Side-chain replacements in a minibinder directed at CutA

The target was the divalent-cation tolerance protein CutA from a Bacteroidota bacterium: MVETPDFALIYITCPNEEEAVRIARLVLERRLAACANIVPRVRSLYWWKGQLQDEGESLLFLKAPYSYYEEVEKLVRTHHPYQVPAIVRLPLTAGLEEYFRWIAAETSFDY

The starting design was a 71-residue minibinder: DIARELRNIEINLLHEKLGLLKRELVESMDLEAATPEGSPENVSAKAKIKVVKAEMKATQERIEELKAANQ

Predicted starting complex, target first:
């Protein structure tokens, strides 16, 4: 079994930038992530009830401890306007060591 | 190597435990902030926070111990 990585990038789609910022603040205020990056406008093409949709959305990326995903998911689902938001966890298998130490420090349970 | 595989399984389970403990910590800290200082709910939340932080510390220390054994 491969060892679980310590950190993750959490990918979330939001209907607009304002909702992405609101959700990011909720996550960051609880120290569930160290950082949020927002892409204000993306073009989303997706299937819905047999029809190909073409809509504007925003992306939210969170840098967080890998083990915090479930609590992030719970918080997002409680506050996200979509009934079924796209939310996934991507393992970070490598990165700048000092950057990872910073993520750990900002999300410490000793806070 | 069977020993390494067993250590990795335990590390994964401890990460799951750490995530659940973080959930408990967040819920308890939210409750502490939402209740009057010294009320029964507030006092209970403070006690829960203390217990959960101790469990998270122990869990993280065990993870580091197992990782060191894998080296």
């Amino acid at each position: 079994m491969v060892e679980t990585p310590d950190f993750a990038l959490i990918y979330i789609t939001c209907p607009n930038e304002e909702e992405a910022v609101r959700i990011a603040r909720l996550v960051l205020e609880r120290r569930l992530a160290a950082c949020a990056n927002i892409v204000p406008r993306v073009r989303s093409l997706y299937w819905w009830k047999g029809q190909l949709q073409d809509e504007g959305e925003s992306l939210l990326f969170l840098k967080a401890p890998y083990s915090y995903y479930e609590e992030v998911e719970k918080l997002v689902r409680t506050h996200h306007p979509y009934q079924v938001p796209a939310i996934v966890r991507l393992p970070l298998t490598a990165g700048l060591e000092e950057y990872f130490r910073w993520i750990a420090a900002e999300t410490s349970f000793d806070y | 190597d069977i020993a390494r595989e067993l250590r990795n399984i335990e590390i994964n389970l401890l990460h799951e435990k750490l995530g659940l403990l973080k959930r408990e910590l967040v819920e308890s800290m939210d409750l502490e902030a939402a209740t009057p200082e010294g009320s029964p709910e507030n006092v209970s939340a403070k006690a829960k926070i203390k217990v959960v932080k101790a469990e998270m510390k122990a869990t993280q220390e065990r993870i580091e111990e197992l990782k060191a054994a894998n080296q």

All structures and effects on binding were predicted by computation, and none was measured.

The first mutant carried R23L and L25G in the first helix of the starting design, which had no reliable placement on CutA and hence no defined contacts. It scored below this parent. It also lacked a reliable placement, so contacts could not explain the decline.

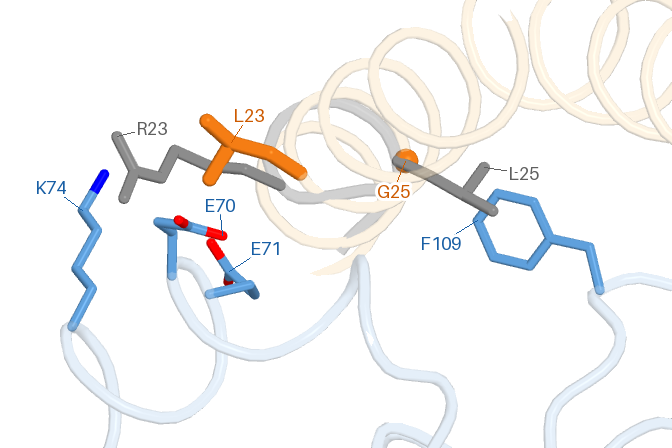
R23L and L25G, with old side chains in gray, new ones in orange and target E70, E71, K74 and F109 in blue. Only one of the repeated predictions is pictured each time, with dashes for its possible hydrogen bonds; the text goes by what most predictions agree on, which may be fewer bonds.

I9F and V26I altered the same helix of the unplaced starting design. The pair was predicted to be strongly beneficial, and the mutant became the parent. A defined complex emerged, with binder F9 against target M1 and binder I26 against target R30, L32 and E71. Added nonpolar surface may have anchored the helix, although neither replacement was tested alone.

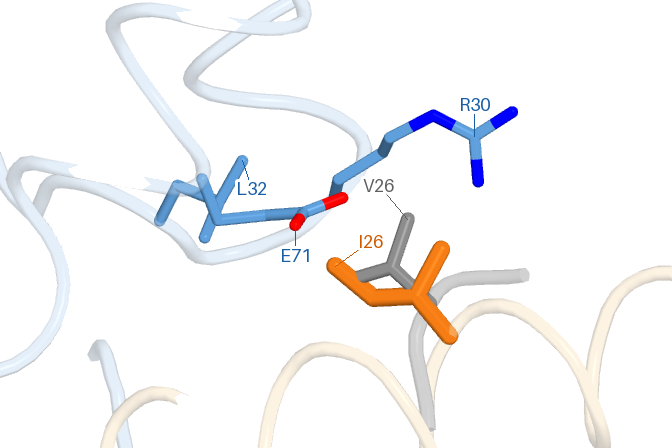
V26I beside target R30, L32 and E71.

The next mutant combined K22F, M29I and K67Y. Binder K22 had touched target L32 and Y68 and hydrogen-bonded to the R30 backbone, while binder M29 grazed target Y111. On the binder's second helix, K67 had formed salt bridges with target E3 and D6. The mutant scored far below the parent and could not be placed reliably, perhaps because aromatic rings could not reproduce the lysines' polar contacts.

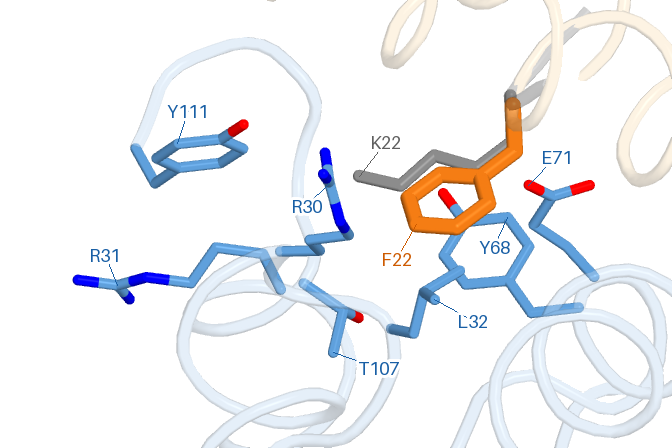
K22F overlaid on the parent's pose, with target R30, L32 and Y68.

I11L, H15E and I26N changed residues that had contacted, respectively, target E3, target T4 and S67, and the target patch around L32. Together they were predicted to destabilize the complex severely, and no dependable binding mode remained. A carboxylate near acidic target E3 and D6 may have been repelled, and asparagine probably packed less well than isoleucine.

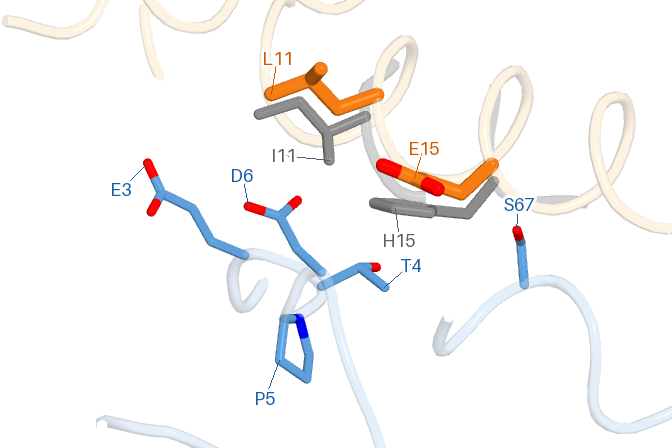
H15E and I11L near target E3, T4, D6 and S67.

K22M replaced the lysine bonded to the target R30 backbone, and Q60K a glutamine that only brushed target F109. This mutant outperformed the parent in silico and succeeded it. Binder M22 lay against target L32, Y68, E71 and F109, while binder K60 hydrogen-bonded to the target backbone at S108, and binder N12 did so at target V2 and T4. Flexible, nonpolar methionine plausibly suited its largely hydrophobic surroundings, though either replacement could have contributed.

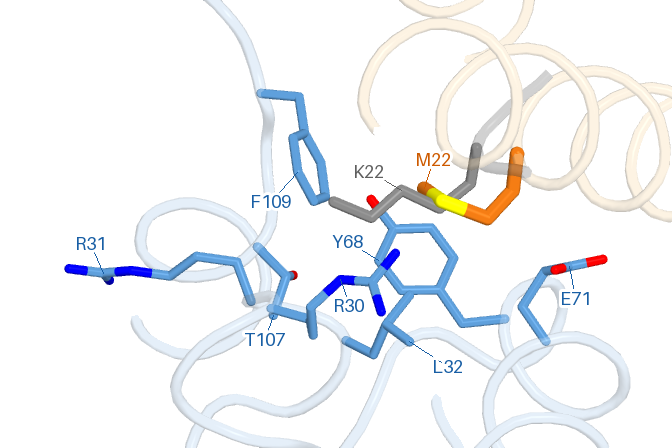
K22M among target L32, Y68, E71 and F109.

R23L removed an arginine lying against target E71 and near the like charge of target K74. Its partner, K53R, replaced a lysine that touched target F109 and bonded to the Y111 backbone. The predicted effect was strongly deleterious, with no credible docking. Any relief of repulsion was apparently outweighed by lost contacts or a poor fit of the bulkier guanidinium group.

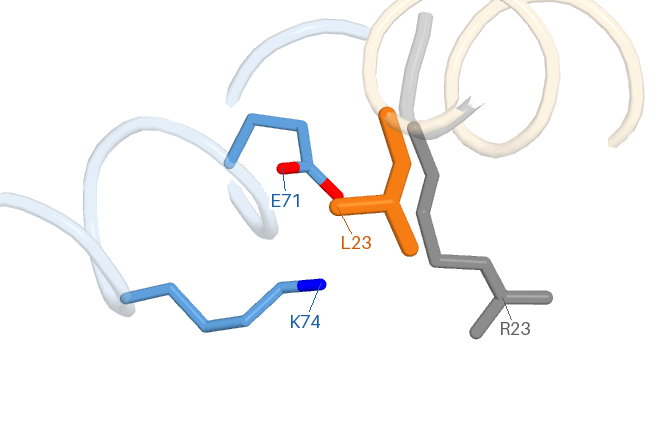
R23L overlaid on the parent's pose, with target E71 and K74.

M22Q and L25K altered two residues resting on target F109, the methionine also reaching target L32, Y68 and E71. The mutant greatly underperformed in silico and had no settled position on CutA. Burying polar groups against this hydrophobic surface was probably costly.

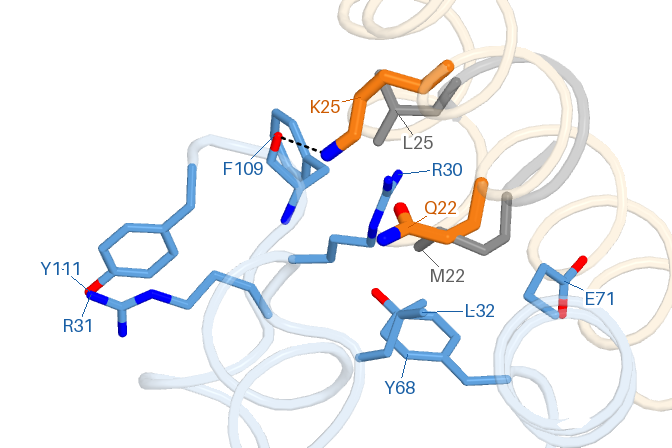
M22Q and L25K near target L32, Y68 and F109.

F9A, M22T and K67T affected contacts with target M1, the hydrophobic patch and the acidic E3/D6 pair, respectively. A large destabilization was predicted. Binder A9 still touched target M1, but binder T22 reached only target Y68 and E71, and binder T67 made no lasting contact. The threonines were likely too short, and the charge needed for the salt bridges was gone.

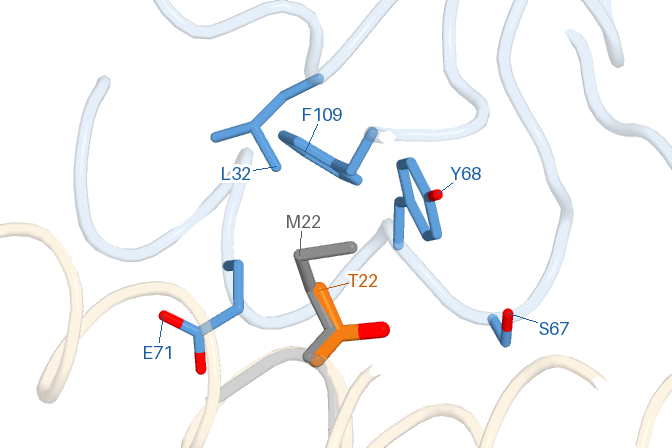
M22T with target L32, Y68, E71 and F109.

N8S, F9I and E64R were introduced together. Binder N8 had touched target M1 and E3 and bonded to the M1 backbone, binder F9 had rested on target M1, and binder E64 had no persistent partner. The mutant scored above the parent and was carried forward. Binder S8 hydrogen-bonded to target E3, which binder N12 now also touched, while binder I9 kept the contact with target M1 and binder R64 remained unengaged. A better fit around target E3, or longer-range attraction to this acidic segment, may explain the gain.

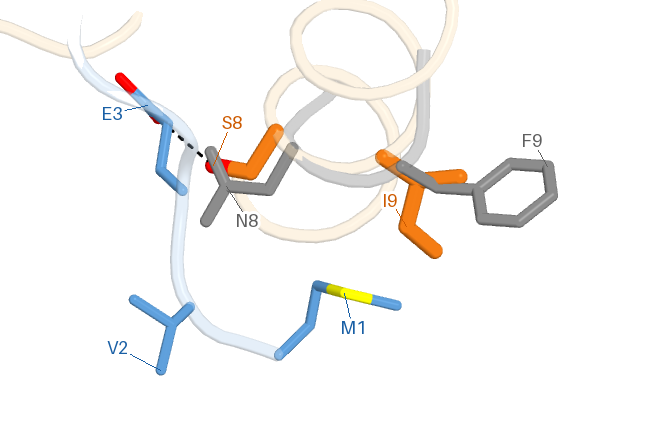
N8S and F9I beside target M1, V2 and E3.

S8N reverted the serine bonded to target E3, and M56G removed a side chain that skimmed target Y68. The combination was predicted to be deleterious. Binder N8 regained its bond to the target M1 backbone, but binder N12 lost both of its bonds to the target backbone. That exchange may have been unfavorable, and glycine may have weakened the second helix.

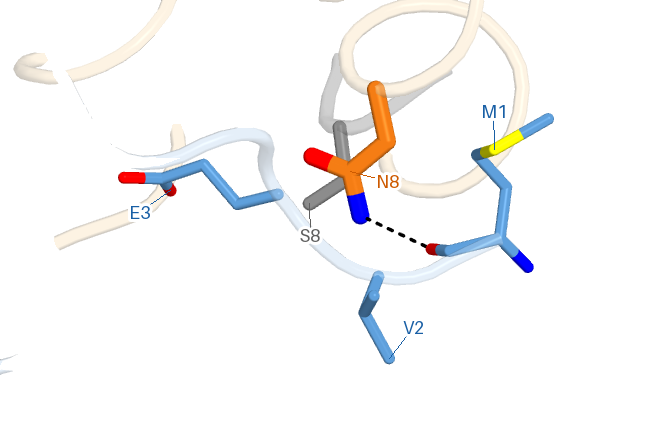
S8N with target M1, V2 and E3.

L25I and N70R replaced a leucine on target F109 and an asparagine hydrogen-bonded to target E3. The mutant underperformed in silico. Isoleucine kept the contact and arginine formed a salt bridge with target E3, but packing was lost between binder R23 and target E71, and between binder I26 and target R30. A shift of the first helix may have offset the new ion pair.

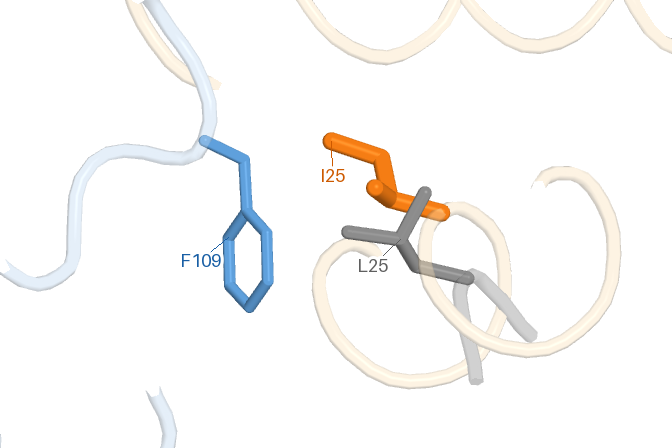
L25I beside target F109.

H15L, M22R and K53V changed a histidine bonded to target D6 and two residues touching target F109. The result scored far below the parent, and its placement was uncertain. Loss of the histidine's hydrogen bond and a bulky charged group in the hydrophobic patch were both plausible causes.

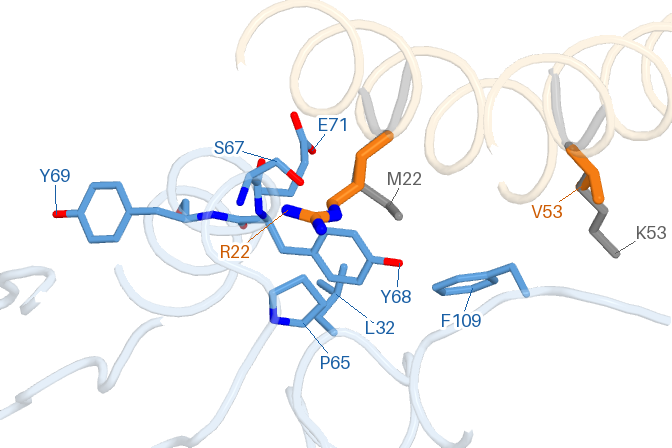
M22R and K53V overlaid on the parent's pose, with target L32, Y68 and F109.

H15T was paired with R23N, replacing the histidine on target T4 and D6 and the arginine salt-bridged to target E71. These were predicted to be highly deleterious. Binder T15 touched target T4 and Y66 but no longer D6, and binder N23 hydrogen-bonded to target E71. Poorer engagement of the two carboxylates probably accounted for the decline.

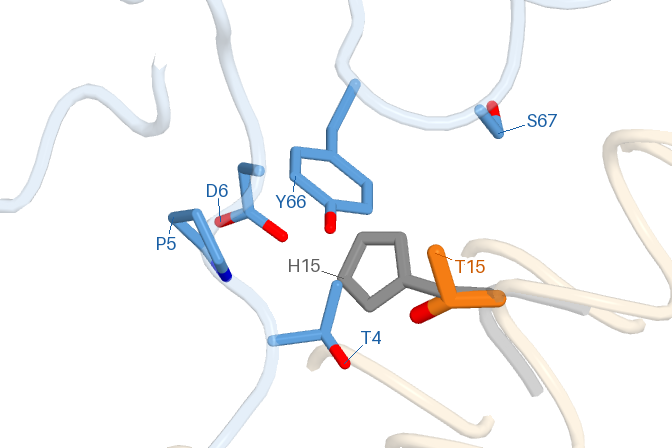
H15T near target T4, D6 and Y66.

I11K, G19N and I26Q altered residues that had, in turn, touched target E3, grazed target S67 and leaned on target R30 and L32. The set was predicted to destabilize the complex. Binder K11 formed salt bridges with target E3 and D6, while binder N19 and Q26 hydrogen-bonded to target E70 and R30, respectively. These gains apparently did not repay the loss of the bond from binder S8 to target E3 and the bridge from binder R23 to target E71.

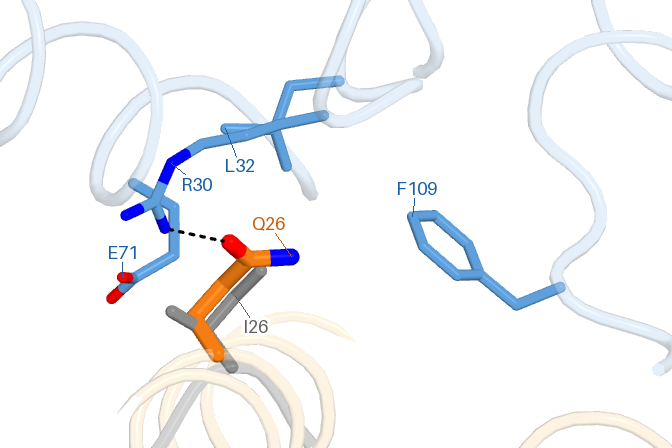
I26Q among target R30, L32 and E71.

I11E and L25Y replaced aliphatic residues lying against target E3 and F109, respectively. The mutant underperformed by a wide margin in silico and gave no trustworthy complex. Repulsion between glutamates, or crowding by the tyrosine ring, could have been responsible.

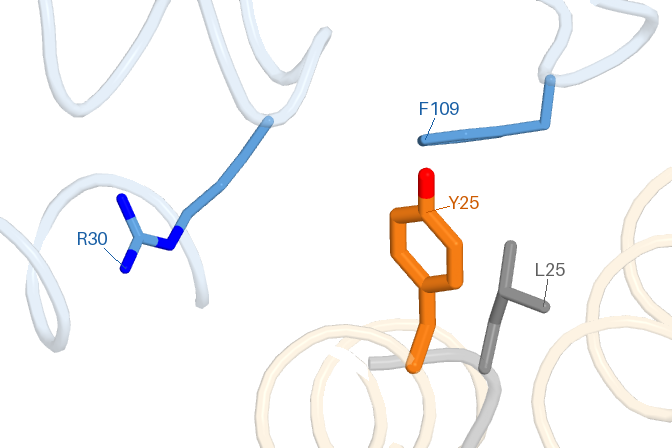
L25Y near target R30 and F109.

S8V, H15K and M22K changed the hydrogen-bonding partners of target E3 and D6 and the methionine in the hydrophobic patch. This mutant scored below the parent. Binder V8 touched target M1 and E3, and binder K15 bridged to target E3 and D6. Binder K22 recovered its bond to the target R30 backbone, but neither it nor binder M29 packed against target F109. The lost packing may have outweighed the added salt bridges.

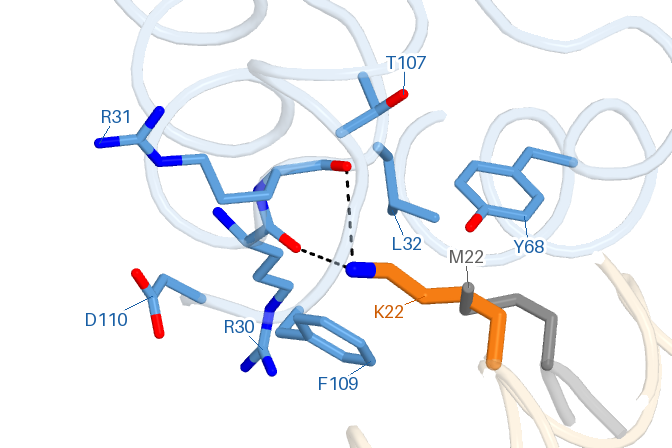
M22K with target R30, L32, Y68 and F109.

I9V, K53D and K67Q involved residues in contact with target M1, F109 and the E3/D6 pair, respectively. The computed effect was deleterious. Binder V9 stayed on target M1, binder D53 moved to target Y111, and binder Q67 made only a hydrogen bond to target D6. Trading two positive charges for an acid and an amide probably reduced attraction to an acidic surface.

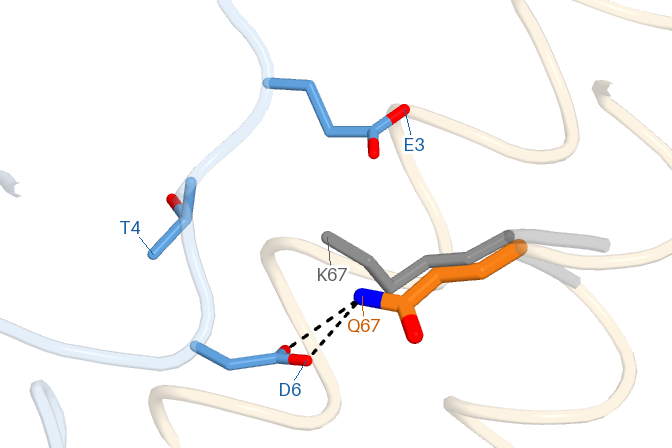
K67Q beside target E3, T4 and D6.

N12Q lengthened the asparagine bonded to the target backbone at V2 and T4, and L18E replaced a leucine in marginal contact with target S67. The pair was predicted to destabilize the complex greatly. Binder E18 gained a hydrogen bond to target S67, but binder Q12 merely brushed target M1 and T4, and binder S8 lost target E3. The extra methylene likely put the amide out of register with the target backbone.

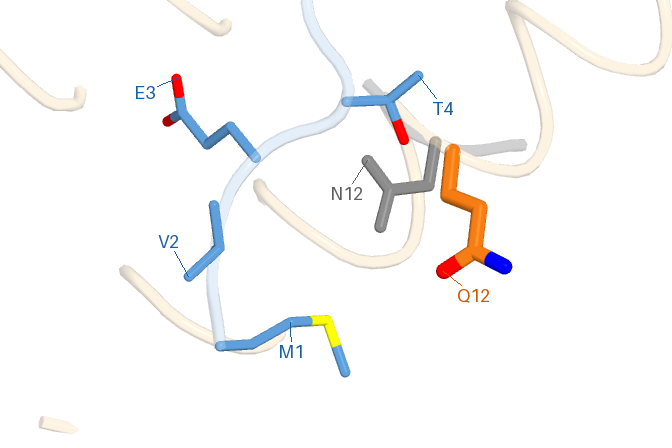
N12Q with target M1, V2, E3 and T4.

The best design overall was the ninth mutant, which scored far above the start and had a confidently predicted interface. With position 9 back to isoleucine, it retained N8S, K22M, V26I, Q60K and E64R: DIARELRSIEINLLHEKLGLLMRELIESMDLEAATPEGSPENVSAKAKIKVVKAEMKATKERIRELKAANQ

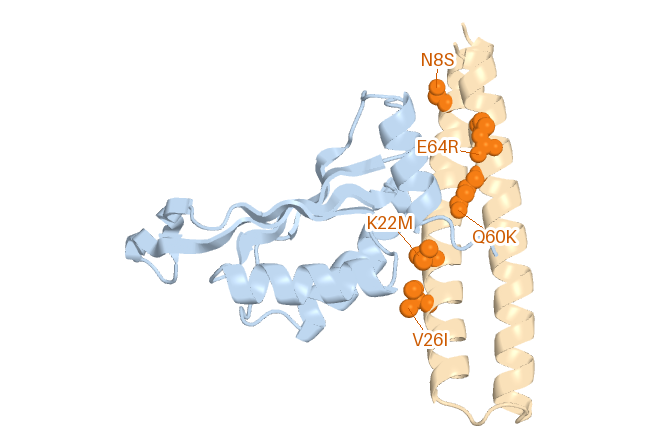
The final complex, with the target in pale blue, the binder in pale orange and side chains that differ from the start as orange spheres.

The predictions favored a binder that engaged two regions of CutA. Around target L32, Y68 and F109, they preferred nonpolar, nonaromatic side chains, supplied by binder M22, L25, I26 and M29 and flanked by binder K53 and K60. Salt bridges from binder R23 to target E71 and from binder D30 to target R30 bordered this patch. Along the target's acidic N-terminal segment, they favored short hydrogen-bonding residues at binder positions 8, 12 and 70, isoleucines at 9 and 11, histidine at 15 and lysine at 67.

Because every mutant combined replacements, these individual preferences remained inferences. The predictions argued against acidic residues facing target E3 and D6, polar or aromatic replacements in the hydrophobic patch, a longer amide at binder position 12, and new salt bridges gained at the expense of established packing and hydrogen bonds.